# Mutating a nanobody against RsfS

The target was ribosomal silencing factor RsfS from a Chloroflexota bacterium.

Target sequence: MERPRRVKSPRKLPRKAEPQGILDFAHLAIDAVESKKGSAIVLLDVRNLSMFTDYFLICSGESERQIKAIAGGVQEALDTGGLRRLGHEGSAESGWVLLDYGDLMVHIFAPEQRDYYDLEELWKEAPRVVTIQ

Starting nanobody, numbered sequentially along the chain: QVKLEESGGGLVQAGGSLRLSCAASGSINSGFSIGWFRQAPGKEREFVADINLRKDSTYYADSVKGRFTIYRDNYKNTVYLQMNSLKPEDTAVYYCNALDLLSIIDYWGQGTQVTVSS

A model of the two together, with the target as the first chain:
């Protein structure tokens, strides 16, 4: 009887193997997005496709002020939960904010910028863990 | 490993035109978005225009819509910014930026000066 060989290609080292911890943080972020009336929420599993992160959370805000509120809400929720932010890129004025938490990346778009960059089509092979309108 | 070289900047009278070039070398592919940013003295760097290489679609800042056109030449691996009806407010250092949409890592050129005189 042959032993199955489970192959997992390292993308980042060192790598924390437990996806449940980062998924709990992703759900905290989703709750924060919803509490600020963010919309079109998608959580993508990119662990087998990206060398740089494990999950993308993508959502929309309808105005610069709402995008700022969503970003602040996510940051507060994840900080309270104990997940340290590694980076903050873009701006609400540009219509694209990226909050980098290492194994989770949170993308907050204005709808026009979301359609323009179309990250979801680029990552269409990634499993969609969460989809919320 | 992406390198960007801007060219085509200079001095021009208001109402005039310039064409900026951004020559890209290295691992550029259709997963990139390539665009232009500008920074006037004492101001924050601001977005100007971008082209999504996969979709071949473009996006412009409101301040330049109808005056500037971004386009590419696949044979030269070069992105151009045609700037028409230039105003003194367009005076800035213009930077090319290439964003790898897969990694969310970007690359910047060194900039080219555009000066629009009254």
């Amino acid at each position: 009887m042959e032993r199955p060989r489970r192959v997992k290609s390292p993308r980042k080292l060192p790598r924390k193997a437990e996806p449940q911890g980062i998924l709990d943080f992703a759900h905290l972020a989703i709750d924060a997005v919803e509490s600020k009336k963010g919309s079109a929420i998608v959580l993508l599993d990119v662990r087998n496709l990206s060398m740089f992160t494990d999950y993308f959370l993508i959502c929309s805000g309808e105005s610069e002020r709402q995008i700022k509120a969503i970003a602040g809400g996510v940051q507060e929720a994840l900080d309270t939960g104990g997940l340290r932010r590694l980076g903050h890129e873009g701006s609400a004025e540009s219509g694209w904010v990226l909050l980098d938490y290492g194994d989770l990346m949170v993308h907050i778009f204005a709808p026009e910028q979301r359609d323009y960059y179309d990250l979801e089509e680029l990552w269409k092979e990634a499993p969609r863990v969460v989809t919320i309108q | 490993q992406v390198k960007l070289e801007e060219s085509g900047g200079g001095l021009v009278q208001a109402g005039g035109s310039l064409r900026l070039s951004c020559a890209a070398s290295g691992s550029i592919n259709s997963g990139f978005s390539i665009g232009w940013f500008r920074q006037a003295p004492g101001k924050e760097r601001e977005f100007v225009a971008d082209i999504n290489l996969r979709k071949d679609s473009t996006y412009y800042a409101d301040s330049v819509k109808g005056r500037f056109t971004i386009y590419r030449d696949n044979y030269k691996n070069t992105v151009y910014l045609q700037m028409n009806s230039l105003k003194p407010e367009d005076t800035a250092v213009y930077y090319c930026n290439a964003l790898d949409l897969l990694s969310i890592i970007d690359y910047w050129g060194q900039g080219t000066q555009v000066t629009v005189s009254s």

All structures and binding outcomes here are predictions, computed rather than measured.

## S33Y and Y59H

In the binder, S33 in CDR1 rested against target Y117, while Y59 in CDR2 contacted target E112, Q113 and Y116 and hydrogen-bonded to Q113. Against the starting design, predicted binding put the double mutant far behind.

It had no reliable pose. Tyrosine may have been too bulky at position 33, but the two mutations could not be judged separately.

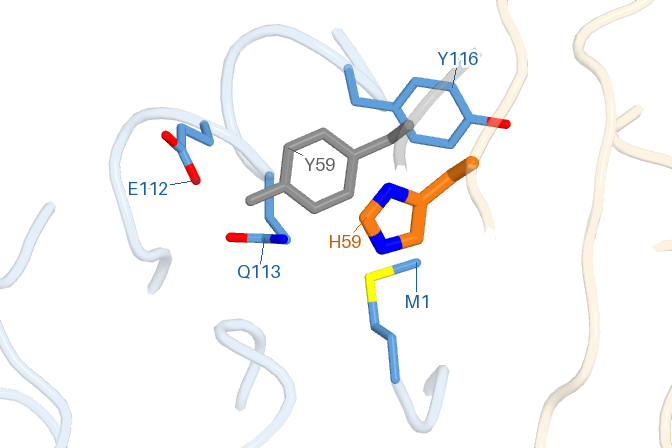
Y59H near target E112, Q113 and Y116, with the old side chain gray, the new one orange and target residues blue. In every panel, a dashed line is a polar contact in that particular model; the description keeps to bonds found in a majority of the models.

## L101R and I104T

In CDR3, L101 touched target W96, Y117 and L119, and I104 touched target W96, L98 and H107. With both mutations made, the binder was predicted to grip far more loosely than the working design, still the starting sequence.

The model found no convincing placement. A charge and a small polar group probably made poor partners for this largely hydrophobic patch.

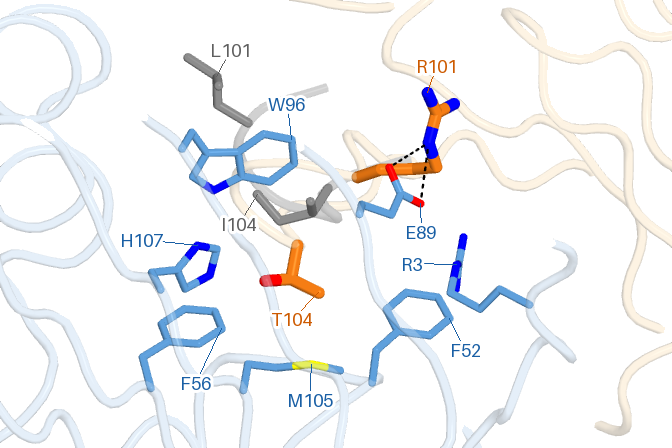
L101R and I104T near target F56, W96 and H107.

## S57T

The binder's S57, in CDR2, had a backbone-mediated hydrogen bond with target Y116. The mutant's modelled interface was about as good as the working design's, so the serine stayed.

T57 only grazed Y116, while binder R54 picked up target L122. Either the hydrogen bond mattered little or the new contact offset it.

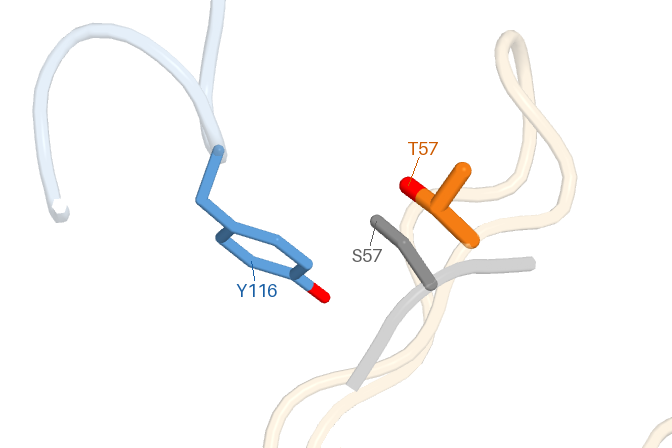
S57T beside target Y116.

## Y59Q

Binder Y59 lay against target E112, Q113 and Y116, with a hydrogen bond to Q113. The predicted affinity with glutamine exceeded that of the working design, and Y59Q was carried forward.

Q59 kept the Y116 contact and hydrogen-bonded to target Y117 instead. Binder D50 also bonded to Y117, and binder R54 and L101 reached target L122. The slimmer, flexible amide may have let the binder settle more closely around the two tyrosines.

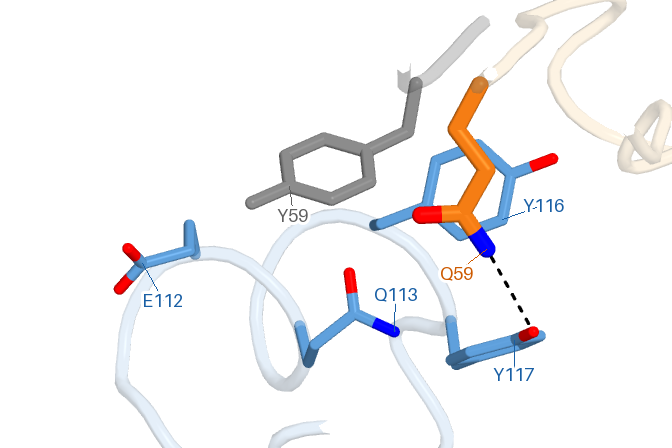
Y59Q with target E112, Q113, Y116 and Y117.

## L101E and I104E

Binder L101 now touched target W96, Y117, L119 and L122. I104 contacted target W96, L98, H107, R5 and R6, sharing a backbone hydrogen bond with R6. In predicted binding, the working design held a large advantage over this mutant.

No dependable pose emerged. Burying carboxylates against aromatic rings and leucines would strip away their water with little in return.

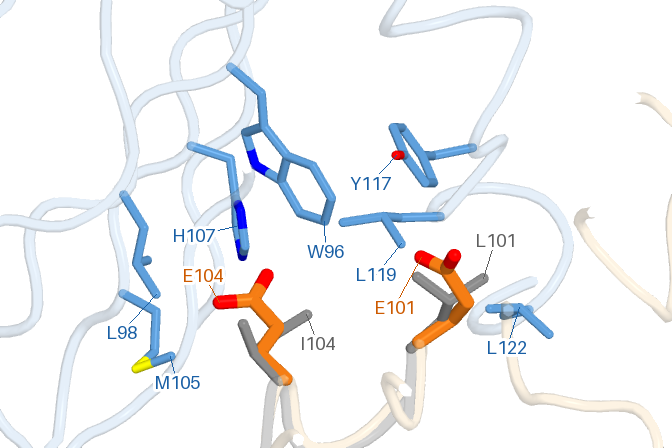
L101E and I104E laid onto the earlier design's pose, among target W96, L98, Y117 and L119.

## S103R

S103, in the binder's CDR3, sat against target F52. With arginine there, the binder was expected to hold on far more weakly than the working design.

R103 still touched F52, so the contacts did not explain the drop. A long, charged side chain may be hard to accommodate here.

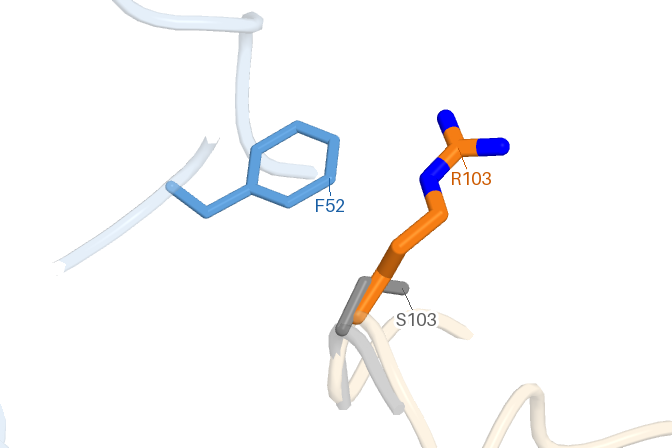
S103R beside target F52.

## L101F and S103P

Binder L101 nestled among target W96, Y117, L119 and L122, and S103 met target F52. The mutant's computed interface was much poorer than the working design's.

Its placement was uncertain. Phenylalanine could have crowded the patch, or proline could have distorted the CDR3 backbone.

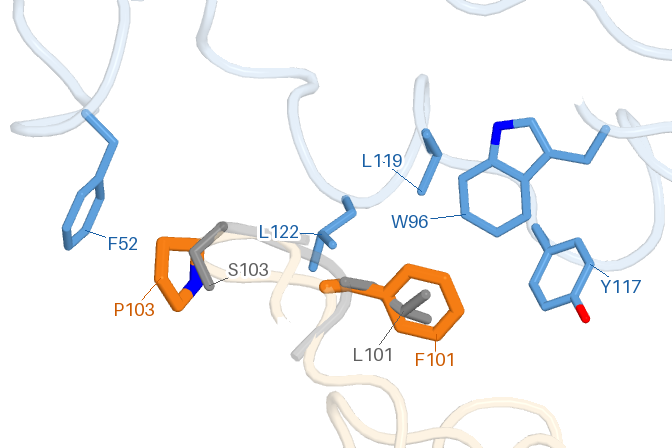
L101F and S103P near target F52, W96, Y117 and L119.

## S57T and L99D

Binder S57 touched and hydrogen-bonded to target Y116, while L99 in CDR3 leaned on target R3 and W96. The pair's predicted affinity trailed the working design's by a wide margin.

No trustworthy pose was found. S57T alone had been neutral in an earlier background, so suspicion fell on L99D, which put a charge beside the tryptophan.

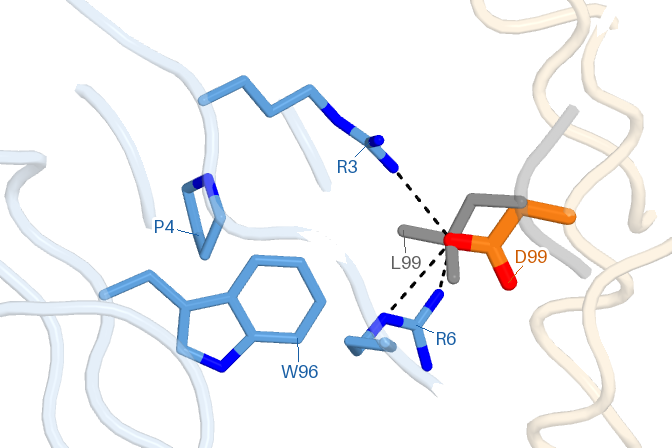
L99D near target R3, R6 and W96.

## D106Y

D106, in the binder's CDR3, formed a salt bridge with target R5. Between tyrosine and the working design's aspartate, predicted binding strongly favored aspartate.

Y106 still lay against R5 but could not pair with its charge, which likely accounted for the loss.

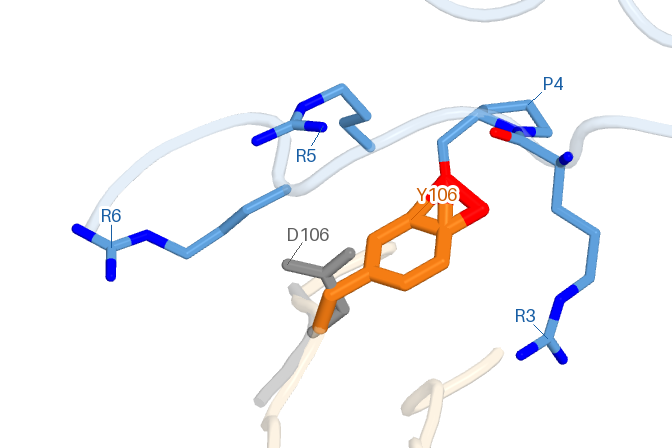
D106Y beside target R3, P4, R5 and R6.

## L102N and I105D

In CDR3, L102 covered target L122 and W123, and I105 touched target F52. After both mutations, the predicted grip was about as tight as the working design's, and neither was kept.

N102 retained only W123, and D105 just brushed target R6. The lost hydrophobic contacts seemed dispensable, unless an acid near the target's basic N-terminal stretch compensated.

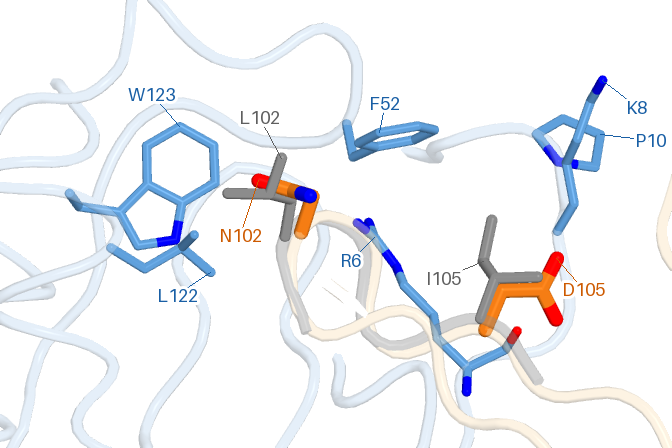
L102N and I105D near target R6, F52, L122 and W123.

## D50N and T58Y

In CDR2, D50 formed a salt bridge with target R3, hydrogen-bonded to target Y116 and Y117, and rested on Y116. Binder T58 scarcely reached Y116. The mutant's modelled interface fell far short of the working design's.

It had no well-defined pose. Losing the charge at such a well-connected position was a plausible cause, though the bulk of Y58 could also have contributed.

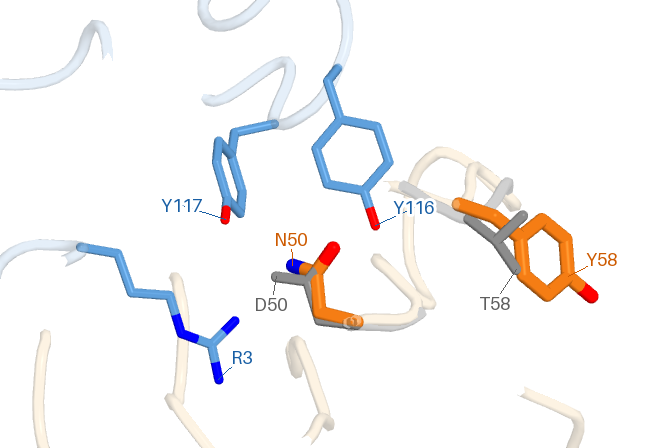
D50N and T58Y laid onto the earlier design's pose, near target R3, Y116 and Y117.

## S33V

In the working design, binder S33 hydrogen-bonded to target R3. Valine conferred a higher predicted affinity, and S33V joined Y59Q.

V33 packed against target Y117. Binder D50 lost its bond to Y117, and binder R54 and L101 let go of target L122. A compact nonpolar side chain against the ring apparently outweighed those losses.

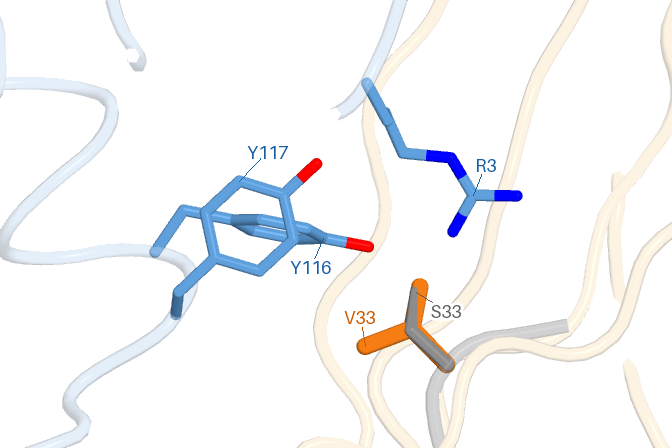
S33V with target R3, Y116 and Y117.

## N52Y

The binder's N52, in CDR2, touched target Y116 and made hydrogen bonds with it, including one to its backbone. Mutant versus working design was a tie in predicted binding, so asparagine remained.

Y52 kept one bond to Y116, contacted both Y116 and Y117, and bonded to the Y117 backbone. Binder K55 stopped packing against target D118, perhaps cancelling the gain.

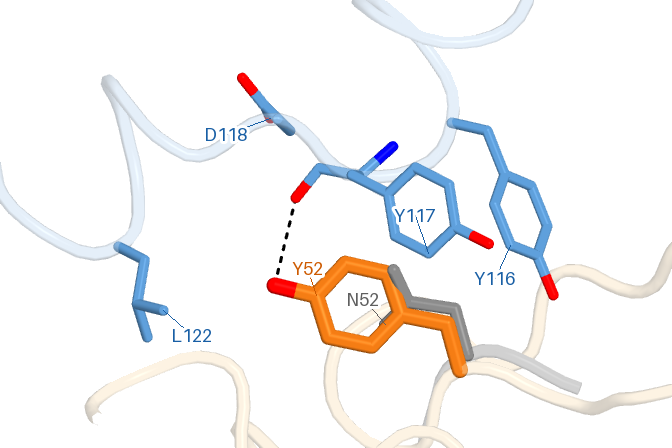
N52Y near target Y116, Y117 and D118.

## L99R and L102A

Binder L99 touched target R3 and W96, and L102 spanned target L122 and W123. With both replaced, the binder was predicted to grip more loosely than the working design.

R99 kept only W96, and A102 only W123. The L122 contact had also vanished in the L102N and I105D mutant without a net penalty, so arginine near target R3 may have been the larger problem.

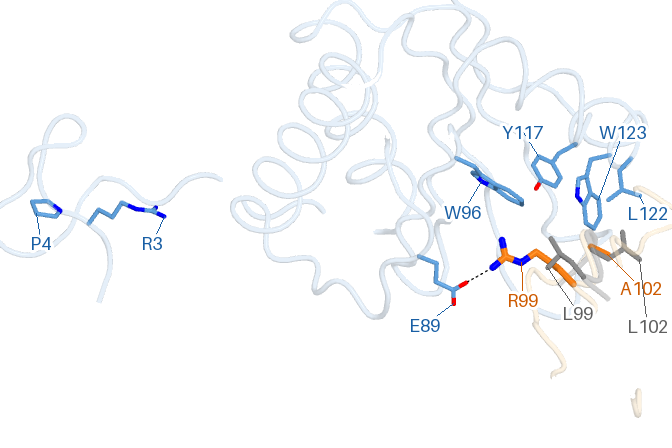
L99R and L102A near target R3, W96, L122 and W123.

## I34M and L102Y

I34 in CDR1 had no steady contact with the target, while binder L102 lay on target L122 and W123. The mutant's computed interface improved on the working design's, and both mutations were carried forward.

Y102 touched the same two residues, and M34 made no steady contact either. A broad ring may cover the tryptophan better, but an indirect effect of M34 could not be excluded.

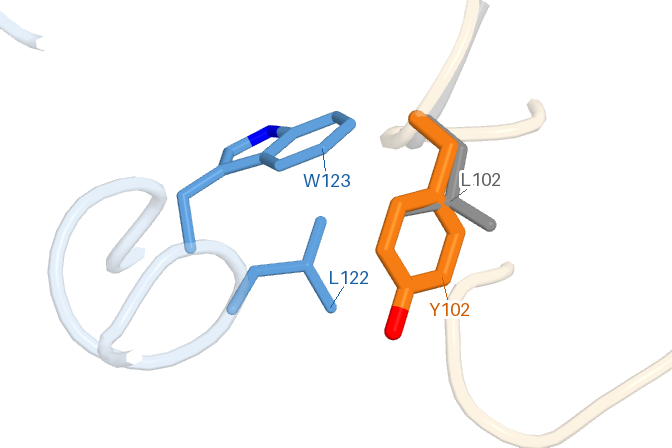
L102Y against target L122 and W123.

## Y102F

Binder Y102 rested on target L122 and W123. The predicted affinity with phenylalanine roughly equalled the working design's, and tyrosine stayed.

F102 made the same contacts, suggesting that the hydroxyl added little.

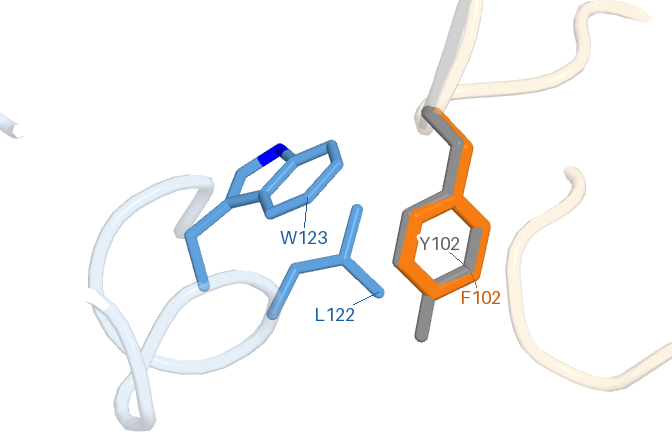
Y102F against target L122 and W123.

## L101F and S103N

Binder L101 contacted target W96, Y117 and L119, and S103 touched target F52. Predicted binding gave the working design a large advantage over the mutant.

Both new residues kept those partners, and binder R54 gained target L122. However, binder I104 lost target W96 and H107, Q59 lost its bond to target Y117, and binder D106 came close to the like-charged target E89. The larger side chains may have displaced CDR3, though neither was tested alone.

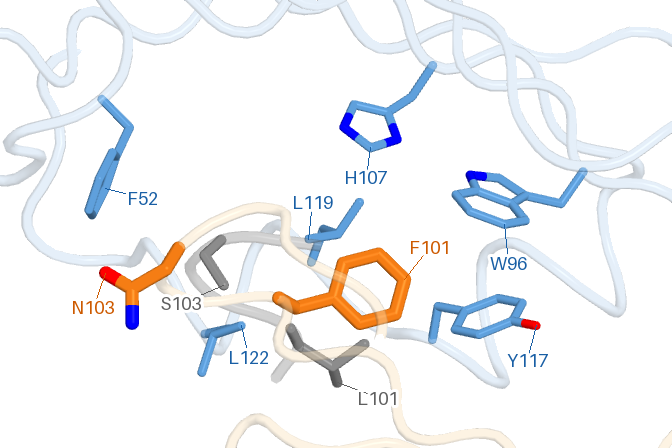
L101F and S103N near target F52, W96, H107 and Y117.

## What the predictions favor against RsfS

The best design carried S33V, I34M, Y59Q and L102Y. It had a confidently modelled interface and was predicted to bind far better than the start.

Final sequence: QVKLEESGGGLVQAGGSLRLSCAASGSINSGFVMGWFRQAPGKEREFVADINLRKDSTQYADSVKGRFTIYRDNYKNTVYLQMNSLKPEDTAVYYCNALDLYSIIDYWGQGTQVTVSS

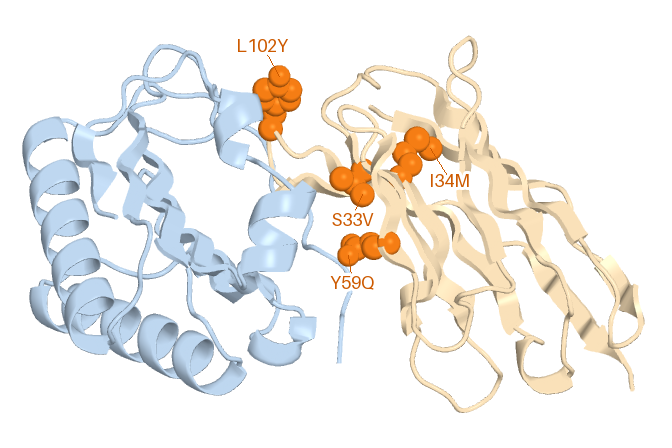
The final complex, with the target pale blue, the binder pale orange and side chains that differ from the start as orange spheres.

Around target Y116 and Y117, the predictions favor a compact nonpolar residue at binder position 33, glutamine at 59 and the original aspartate at 50. Binder positions 52 and 57 tolerated tyrosine and threonine, respectively, without gain. Binder R54 and K55 formed salt bridges with target D118, though neither was varied.

At the hydrophobic patch around target W96, they favor aliphatic side chains at binder positions 99, 101 and 104. Every mutant that put a charge there had weaker predicted binding, as did both containing L101F, although each carried two mutations. An aromatic ring appears to suit binder position 102, against target L122 and W123, but its benefit was never separated from I34M.

Finally, the predictions favor keeping a small serine at binder position 103, beside target F52, and an acid at 106, near target R5. They argue against arginine at the former and tyrosine at the latter.